# Reviewing a minibinder against an alphaproteobacterial response regulator

The binder covered a largely helical surface on its target, a response regulator from Alphaproteobacteria. Methionine, isoleucine and phenylalanine side chains formed a hydrophobic patch there, bordered by acidic residues and by a loop with exposed backbone. All structures and changes in binding described here were predicted by computation, and none was measured.

Target sequence: MCHVLVIEDEPMIAEIICDFLRDEGATSFDVAETADDAIRMAAAHRPKVITSDIRLAKGRGPDAVNVIRARHGELPTIFITGTPDECGPCKYAVAVLAKPFSPLMLADAFSRALAAA

Starting binder, 94 residues: MSEERIEDLLRRMFRLAIRGLGELYKNEEAVERYVEEMRALARHFLTEEEFEEHGERFLEYLREYLLAHRDDIADSLEERLRAADEFMRRFRRR

Modelled complex:
């Protein structure tokens, strides 16, 4: 079983990400459009892997991930962003994928995340 | 990105459009708005060169397809998803 938390405020982007990851072995998803939703959803259903944009309409993905990791332990994280320099302290991330990114880059990052989980 | 991988992405986008529109495919304004949302989506996955070479043609063809079939697109989601192979075959010929 592989539950993934996708932190992305563009619903269609989130759906494409889920669709790709489903082919790579993800079995269930929560999609969070805000930092607060991400934190709440992670508490309700702990993810095995997190994918996250950096900038959200309300809040920042890395800030939410930091809270989640502080509360629930280290969780493999993939950042997907047009602003990779704005990730802040993101060295814990399995990968930081710059937009535009290919499905192969996401699949490779996810495979590495699963190995670390 | 290879052409095979670009085609895979475009196929997924077609399926997303079909699922996301639901009954709204009968509404021309809804189709036009949804195609513009798909344009923004494509820019997250395609470089500028890939978008110019493949993305614009795909979006134009998607719009034409949805409008031309709005009265005869089957209600079954399964039938609509099976149309993806036919759509991509016709798109490749353009």

In the starting model, the binder's first helix lay against target Met12, Glu15, Ile16 and Phe20 and formed salt bridges with Asp19 and Asp23. Its second helix ran from target Met12 across Ile13 to the loop bearing Lys99 and Phe101. Each mutant was made from the best design so far and compared with it.

## His44→Arg

Per the prediction, His44→Arg appeared to compromise binding. On the binder's second helix, His44 had rested against target Ile13 and Lys99, hydrogen-bonded to Lys99 and shared a backbone hydrogen bond with Phe101. The mutant could not be placed reliably, but a long, positive side chain may fit poorly beside a lysine. The starting design was kept.

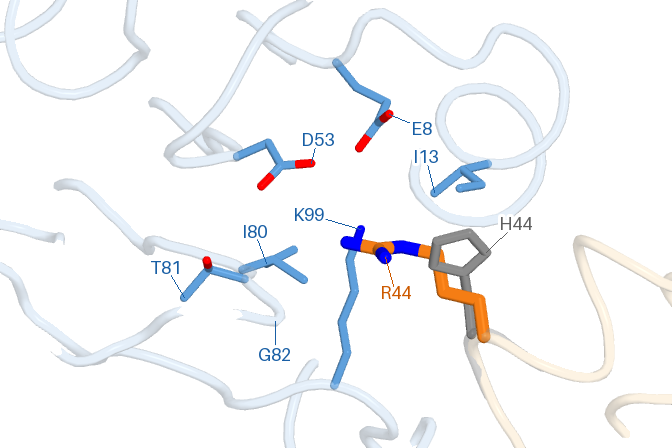
His44→Arg laid onto the earlier pose near target Ile13, Asp53 and Lys99, with the old side chain gray, the new one orange and target residues blue. Each close-up shows one of several predicted models, with close polar atoms joined by dashes; the text goes by what most predictions agree on, which may be fewer bonds.

## Tyr34→Met and Glu37→Trp

Here Tyr34→Met with Glu37→Trp lowered predicted binding. Both original residues had leaned on target Met12 from the second helix. Although the replacements were more hydrophobic, the model found no dependable arrangement for the complex, leaving the cause unclear. Neither change was retained.

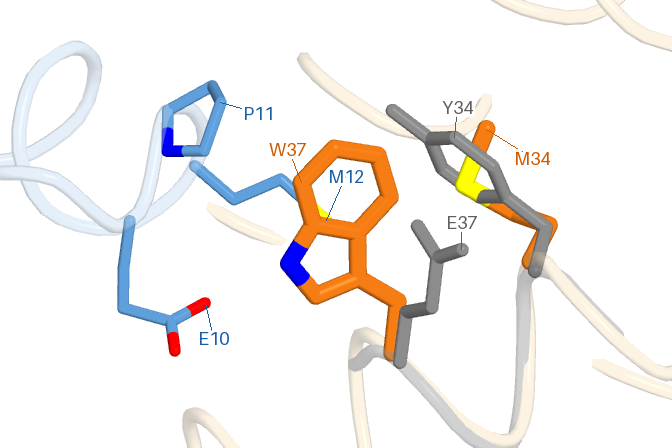
Tyr34→Met and Glu37→Trp laid onto the earlier pose, beside target Glu10, Pro11 and Met12.

## Leu16→Ile and Leu41→Ala

The effect of Leu16→Ile and Leu41→Ala on modelled binding was strongly favorable. On the first helix, binder Ile16 kept the leucine's contacts with target Glu15 and Ile16 but gave up Met12. On the second, Ala41 touched only target Met12, whereas leucine had also reached Ile13 and Ile16. Elsewhere, binder Met13 gained a contact with target Ile16, and binder Arg15 a salt bridge with target Asp19.

Less bulk over the patch may have let the helices settle more closely, though neither change was tested alone. This mutant became the best design so far.

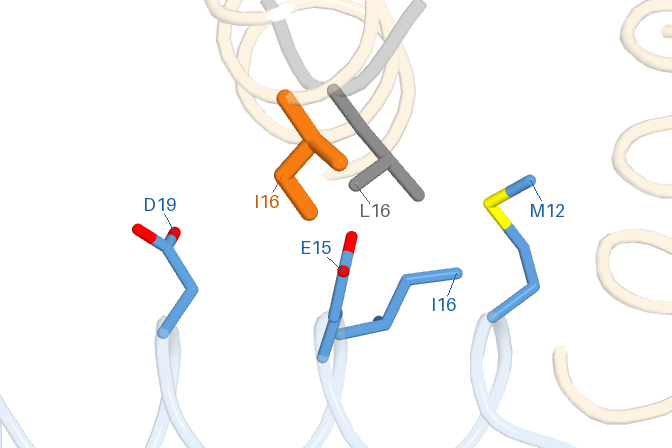
Leu16→Ile beside target Met12, Glu15, Ile16 and Asp19.

## Arg12→Val and Arg15→Leu

According to the model, Arg12→Val with Arg15→Leu appeared to compromise binding severely. Both first-helix arginines had formed salt bridges with target Asp19. Binder Arg12 had also paired with target Asp23, hydrogen-bonded to the Asp19 backbone and lain against Phe20. No reliable complex emerged, probably because hydrocarbon side chains could not replace those polar interactions. The arginines stayed.

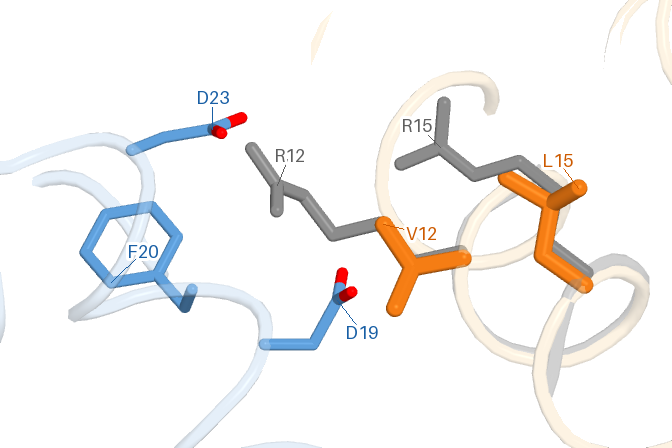
Arg12→Val and Arg15→Leu laid onto the earlier pose, near target Asp19, Phe20 and Asp23.

## Ile16→Thr

Here Ile16→Thr reduced computed binding and was set aside. Threonine still touched target Glu15 and Ile16, so the contacts alone did not explain the decline. It branches like isoleucine but is smaller and carries a hydroxyl, which may have made it a poorer partner for the target's isoleucine.

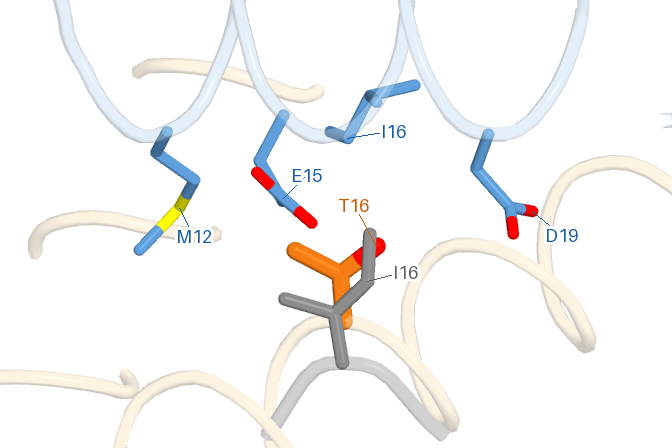
Ile16→Thr beside target Met12, Glu15, Ile16 and Asp19.

## Arg19→Val

The predicted effect of Arg19→Val on binding was about neutral. This first-helix arginine had formed a salt bridge with target Asp19 while sitting near the like charge of target Arg22, so an attraction and a repulsion may have been lost together. Valine touched target Ile13, but the binder adopted a different pose, which clouded the comparison. Arginine was retained.

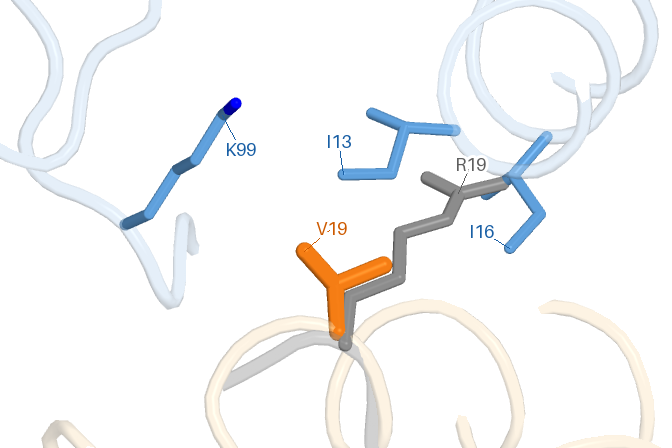
Arg19→Val with the old binder laid onto the new pose, near target Ile13, Ile16 and Lys99.

## Met38→Ser and Phe45→Met

Per the calculation, Met38→Ser with Phe45→Met appeared to weaken binding greatly. From the second helix, Met38 had covered target Met12, and Phe45 had nestled among target Ile13, Ile16 and Phe101. The mutant had no trustworthy placement and was dropped. Losing both a nonpolar side chain and an aromatic ring likely left the patch poorly covered.

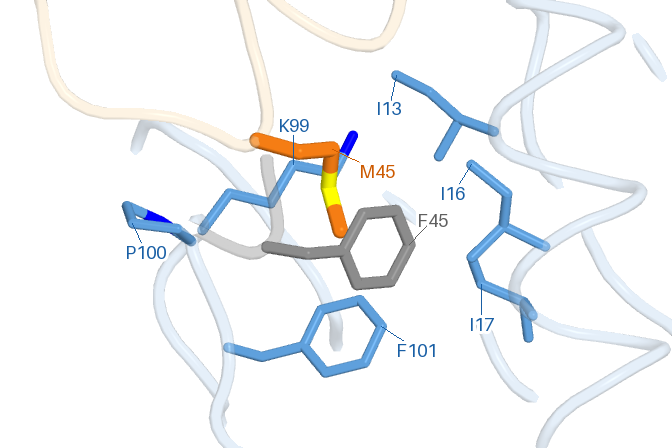
Phe45→Met among target Ile13, Ile16, Ile17 and Phe101.

## Thr47→Phe

Here Thr47→Phe lowered expected binding. Thr47, in a binder loop, had only grazed target Pro100. Phenylalanine made fuller contact with that proline, but binder Met1 lost its contact with target Pro103. Accommodating the ring may have cost more than it gained, and threonine stayed.

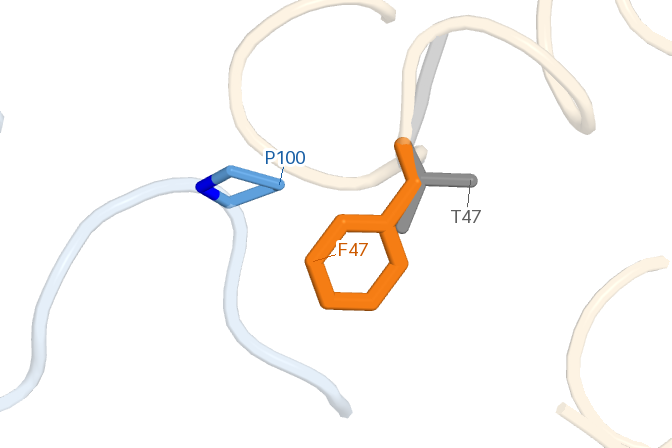
Thr47→Phe beside target Pro100.

## Ile16→Asn

The effect of Ile16→Asn on predicted binding was highly detrimental. Binder Ile16 had sat against target Glu15 and Ile16, whereas the asparagine mutant could not be positioned with confidence. Together with the milder loss for threonine, this suggested that the site preferred a nonpolar side chain. Isoleucine was kept.

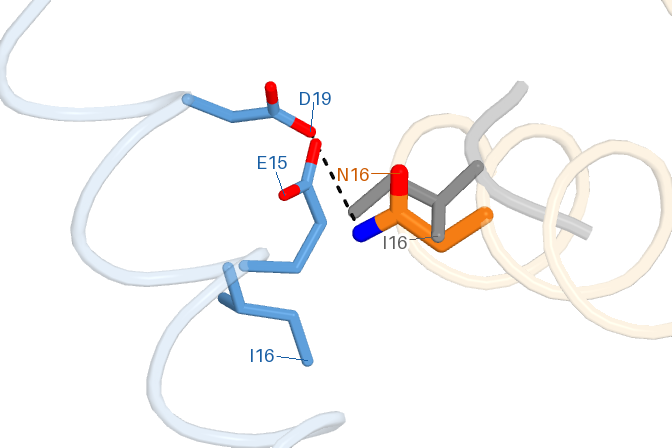
Ile16→Asn near target Glu15, Ile16 and Asp19.

## Arg15→Phe and Tyr34→Leu

In the model, Arg15→Phe with Tyr34→Leu appeared to impair binding. Phenylalanine gave up the salt bridge to target Asp19 and found no lasting contact in return. Leucine merely brushed target Met12, where tyrosine had rested, and binder Ala41 also lost touch with that methionine. Either the charged or the nonpolar losses could have been responsible, and the pair was discarded.

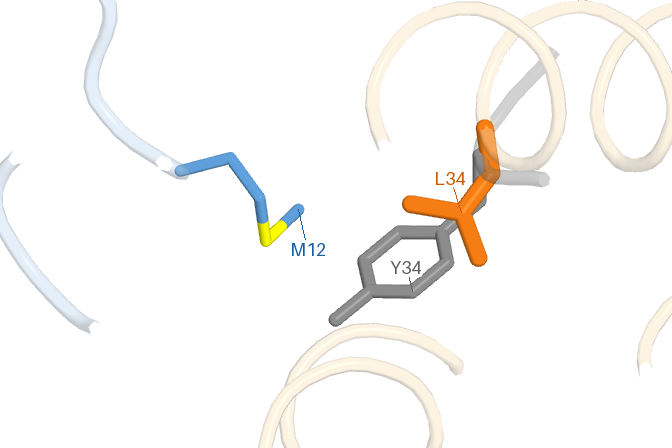
Tyr34→Leu beside target Met12.

## Thr47→Met

Here Thr47→Met kept predicted binding roughly steady. Methionine lay more fully against target Pro100 than threonine had, and binder Ile16 gained a contact with target Asp19. A flexible chain may have been easier to accommodate than phenylalanine, but the added contacts brought no clear benefit, and the change was not adopted.

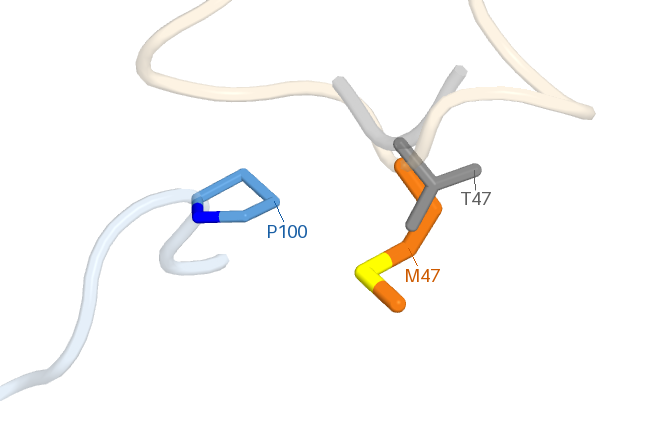
Thr47→Met beside target Pro100.

## Met13→Val and Thr47→Val

The computed effect of Met13→Val and Thr47→Val on binding was detrimental. On the first helix, Val13 scarcely reached target Ile16, which methionine had covered, while Val47 stayed as marginal to target Pro100 as threonine. Target Asp19 also lost its backbone hydrogen bond from binder Arg12 and its salt bridge with binder Arg15. These losses hinted at a loosened first helix, although the changes were not separated. Neither was kept.

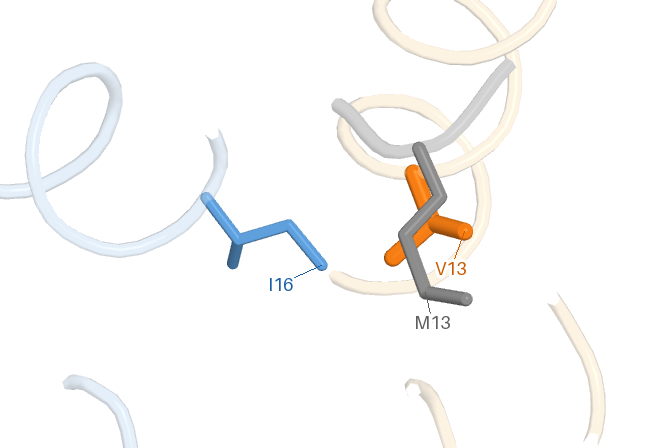
Met13→Val beside target Ile16.

## Tyr34→Glu and Ala41→Met

Per the prediction, Tyr34→Glu with Ala41→Met appeared to compromise binding badly. Binder Glu34 hardly met target Met12. Binder Met41 reached target Met12, Ile13 and Ile16, as the original leucine had, and binder Met13 lost its contact with target Ile16. This fitted the idea that bulk at position 41 hindered neighboring contacts, though a new negative charge near an acidic surface may also have mattered. The mutant was dropped.

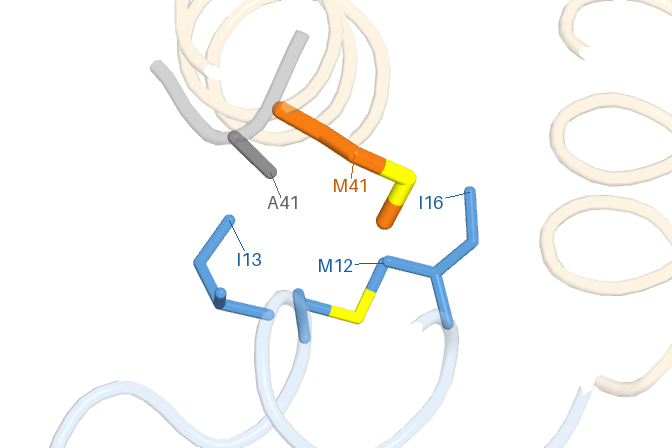
Ala41→Met against target Met12, Ile13 and Ile16.

## His44→Val

Here His44→Val raised predicted binding. Valine gave up the hydrogen bond to target Lys99 but still touched Ile13 and Lys99, kept the backbone hydrogen bond with Phe101, and now also rested against that phenylalanine. Binder Ile16 gained a contact with target Asp19. A compact hydrophobic side chain apparently suited this corner better than a polar one, and the change was carried forward.

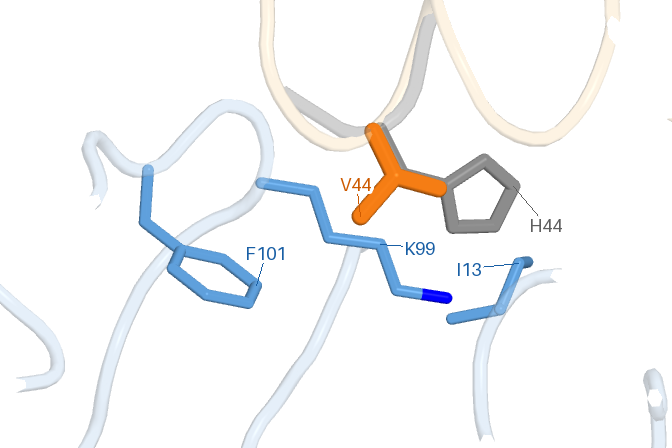
His44→Val among target Ile13, Lys99 and Phe101.

## Met38→Leu and Leu46→Ala

The effect of Met38→Leu and Leu46→Ala on modelled binding was sharply unfavorable. Locally little differed: position 38 still met target Met12, and loop position 46 still skimmed target Pro100. Farther away, binder Met1, Leu9 and Met13 lost their respective contacts with target Pro103, Phe20 and Ile16. Binder Arg5 picked up target Ser102 and Pro103, while binder Arg19 came near the like-charged target Arg22. Altered packing within the binder may have shifted its first helix. Both changes were rejected.

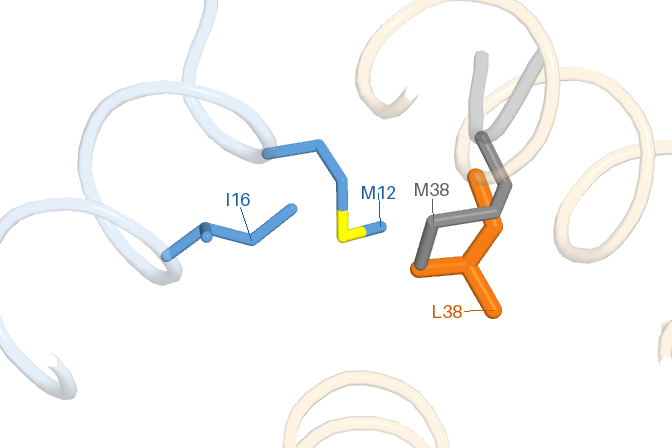
Met38→Leu near target Met12 and Ile16.

## Tyr34→His and Ala40→Arg

According to the model, Tyr34→His with Ala40→Arg appeared to boost binding. Histidine gave up the tyrosine's contact with target Met12. Farther along the second helix, where Ala40 had made no lasting contact, arginine lay against target Glu10 and formed a salt bridge with it. Binder Arg19 also gained a salt bridge with target Asp19, and binder Thr47 settled against target Pro100. Better charge pairing was a plausible cause, though not an isolated one. Both changes joined the best design so far.

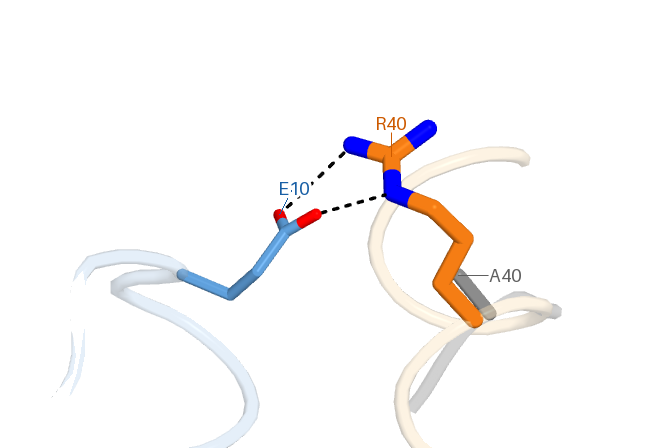
Ala40→Arg beside target Glu10.

## Val44→Met and Phe45→Trp

Here Val44→Met with Phe45→Trp greatly lowered computed binding. Methionine preserved the valine's contacts. Tryptophan kept target Ile16 and Phe101 but left Phe20 for Ser102, Pro103 and Leu106. Binder Glu37 gained a hydrogen bond to the backbone of target Met12 but pressed against the like-charged Glu10, and binder Ala41 and Thr47 lost target Met12 and Pro100, respectively. The larger pair probably displaced the second helix, and it was not retained.

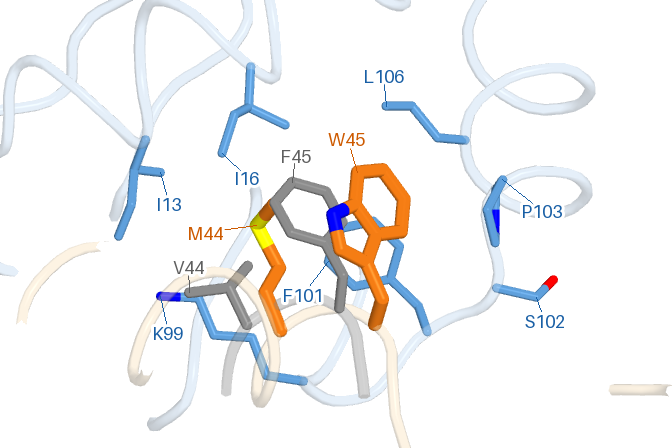
Val44→Met and Phe45→Trp among target Ile13, Ile16, Lys99, Phe101, Pro103 and Leu106.

## The final design

The best design overall combined Leu16→Ile, Tyr34→His, Ala40→Arg, Leu41→Ala and His44→Val. It was predicted to bind far better than the start, and its interface was modelled with confidence.

Final sequence: MSEERIEDLLRRMFRIAIRGLGELYKNEEAVERHVEEMRRAARVFLTEEEFEEHGERFLEYLREYLLAHRDDIADSLEERLRAADEFMRRFRRR

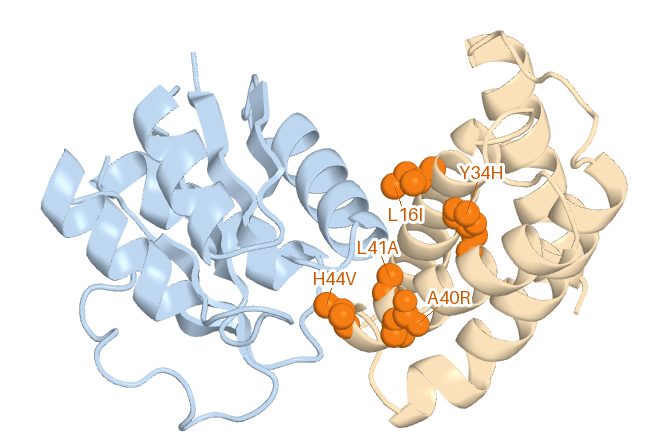
The final complex, with the target pale blue, the binder pale orange and side chains that differ from the start as orange spheres.

## What the target wanted from a binder

The predictions favored closely fitted nonpolar side chains over target Met12, Ile13, Ile16, Phe20 and Phe101. On the binder, that meant isoleucine at 16 and a compact valine at 44, with its backbone hydrogen bond to target Phe101 intact. Paired changes, which were less conclusive, supported methionines at 13 and 38, a small residue at 41 and phenylalanine at 45.

Along the acidic border, the models favored arginines, with binder Arg12 facing target Asp19 and Asp23 and binder Arg40 facing target Glu10. Both mutants that replaced binder Arg15 fared worse, each alongside another change, whereas binder Arg19 was replaceable.

The predictions argued against polar residues at binder position 16, arginine at 44, and stripping the charges from 12 and 15 together. Extra bulk at 41, at 44 and 45 together, or at 47 was also best avoided, since those mutants made new contacts without any gain in predicted binding.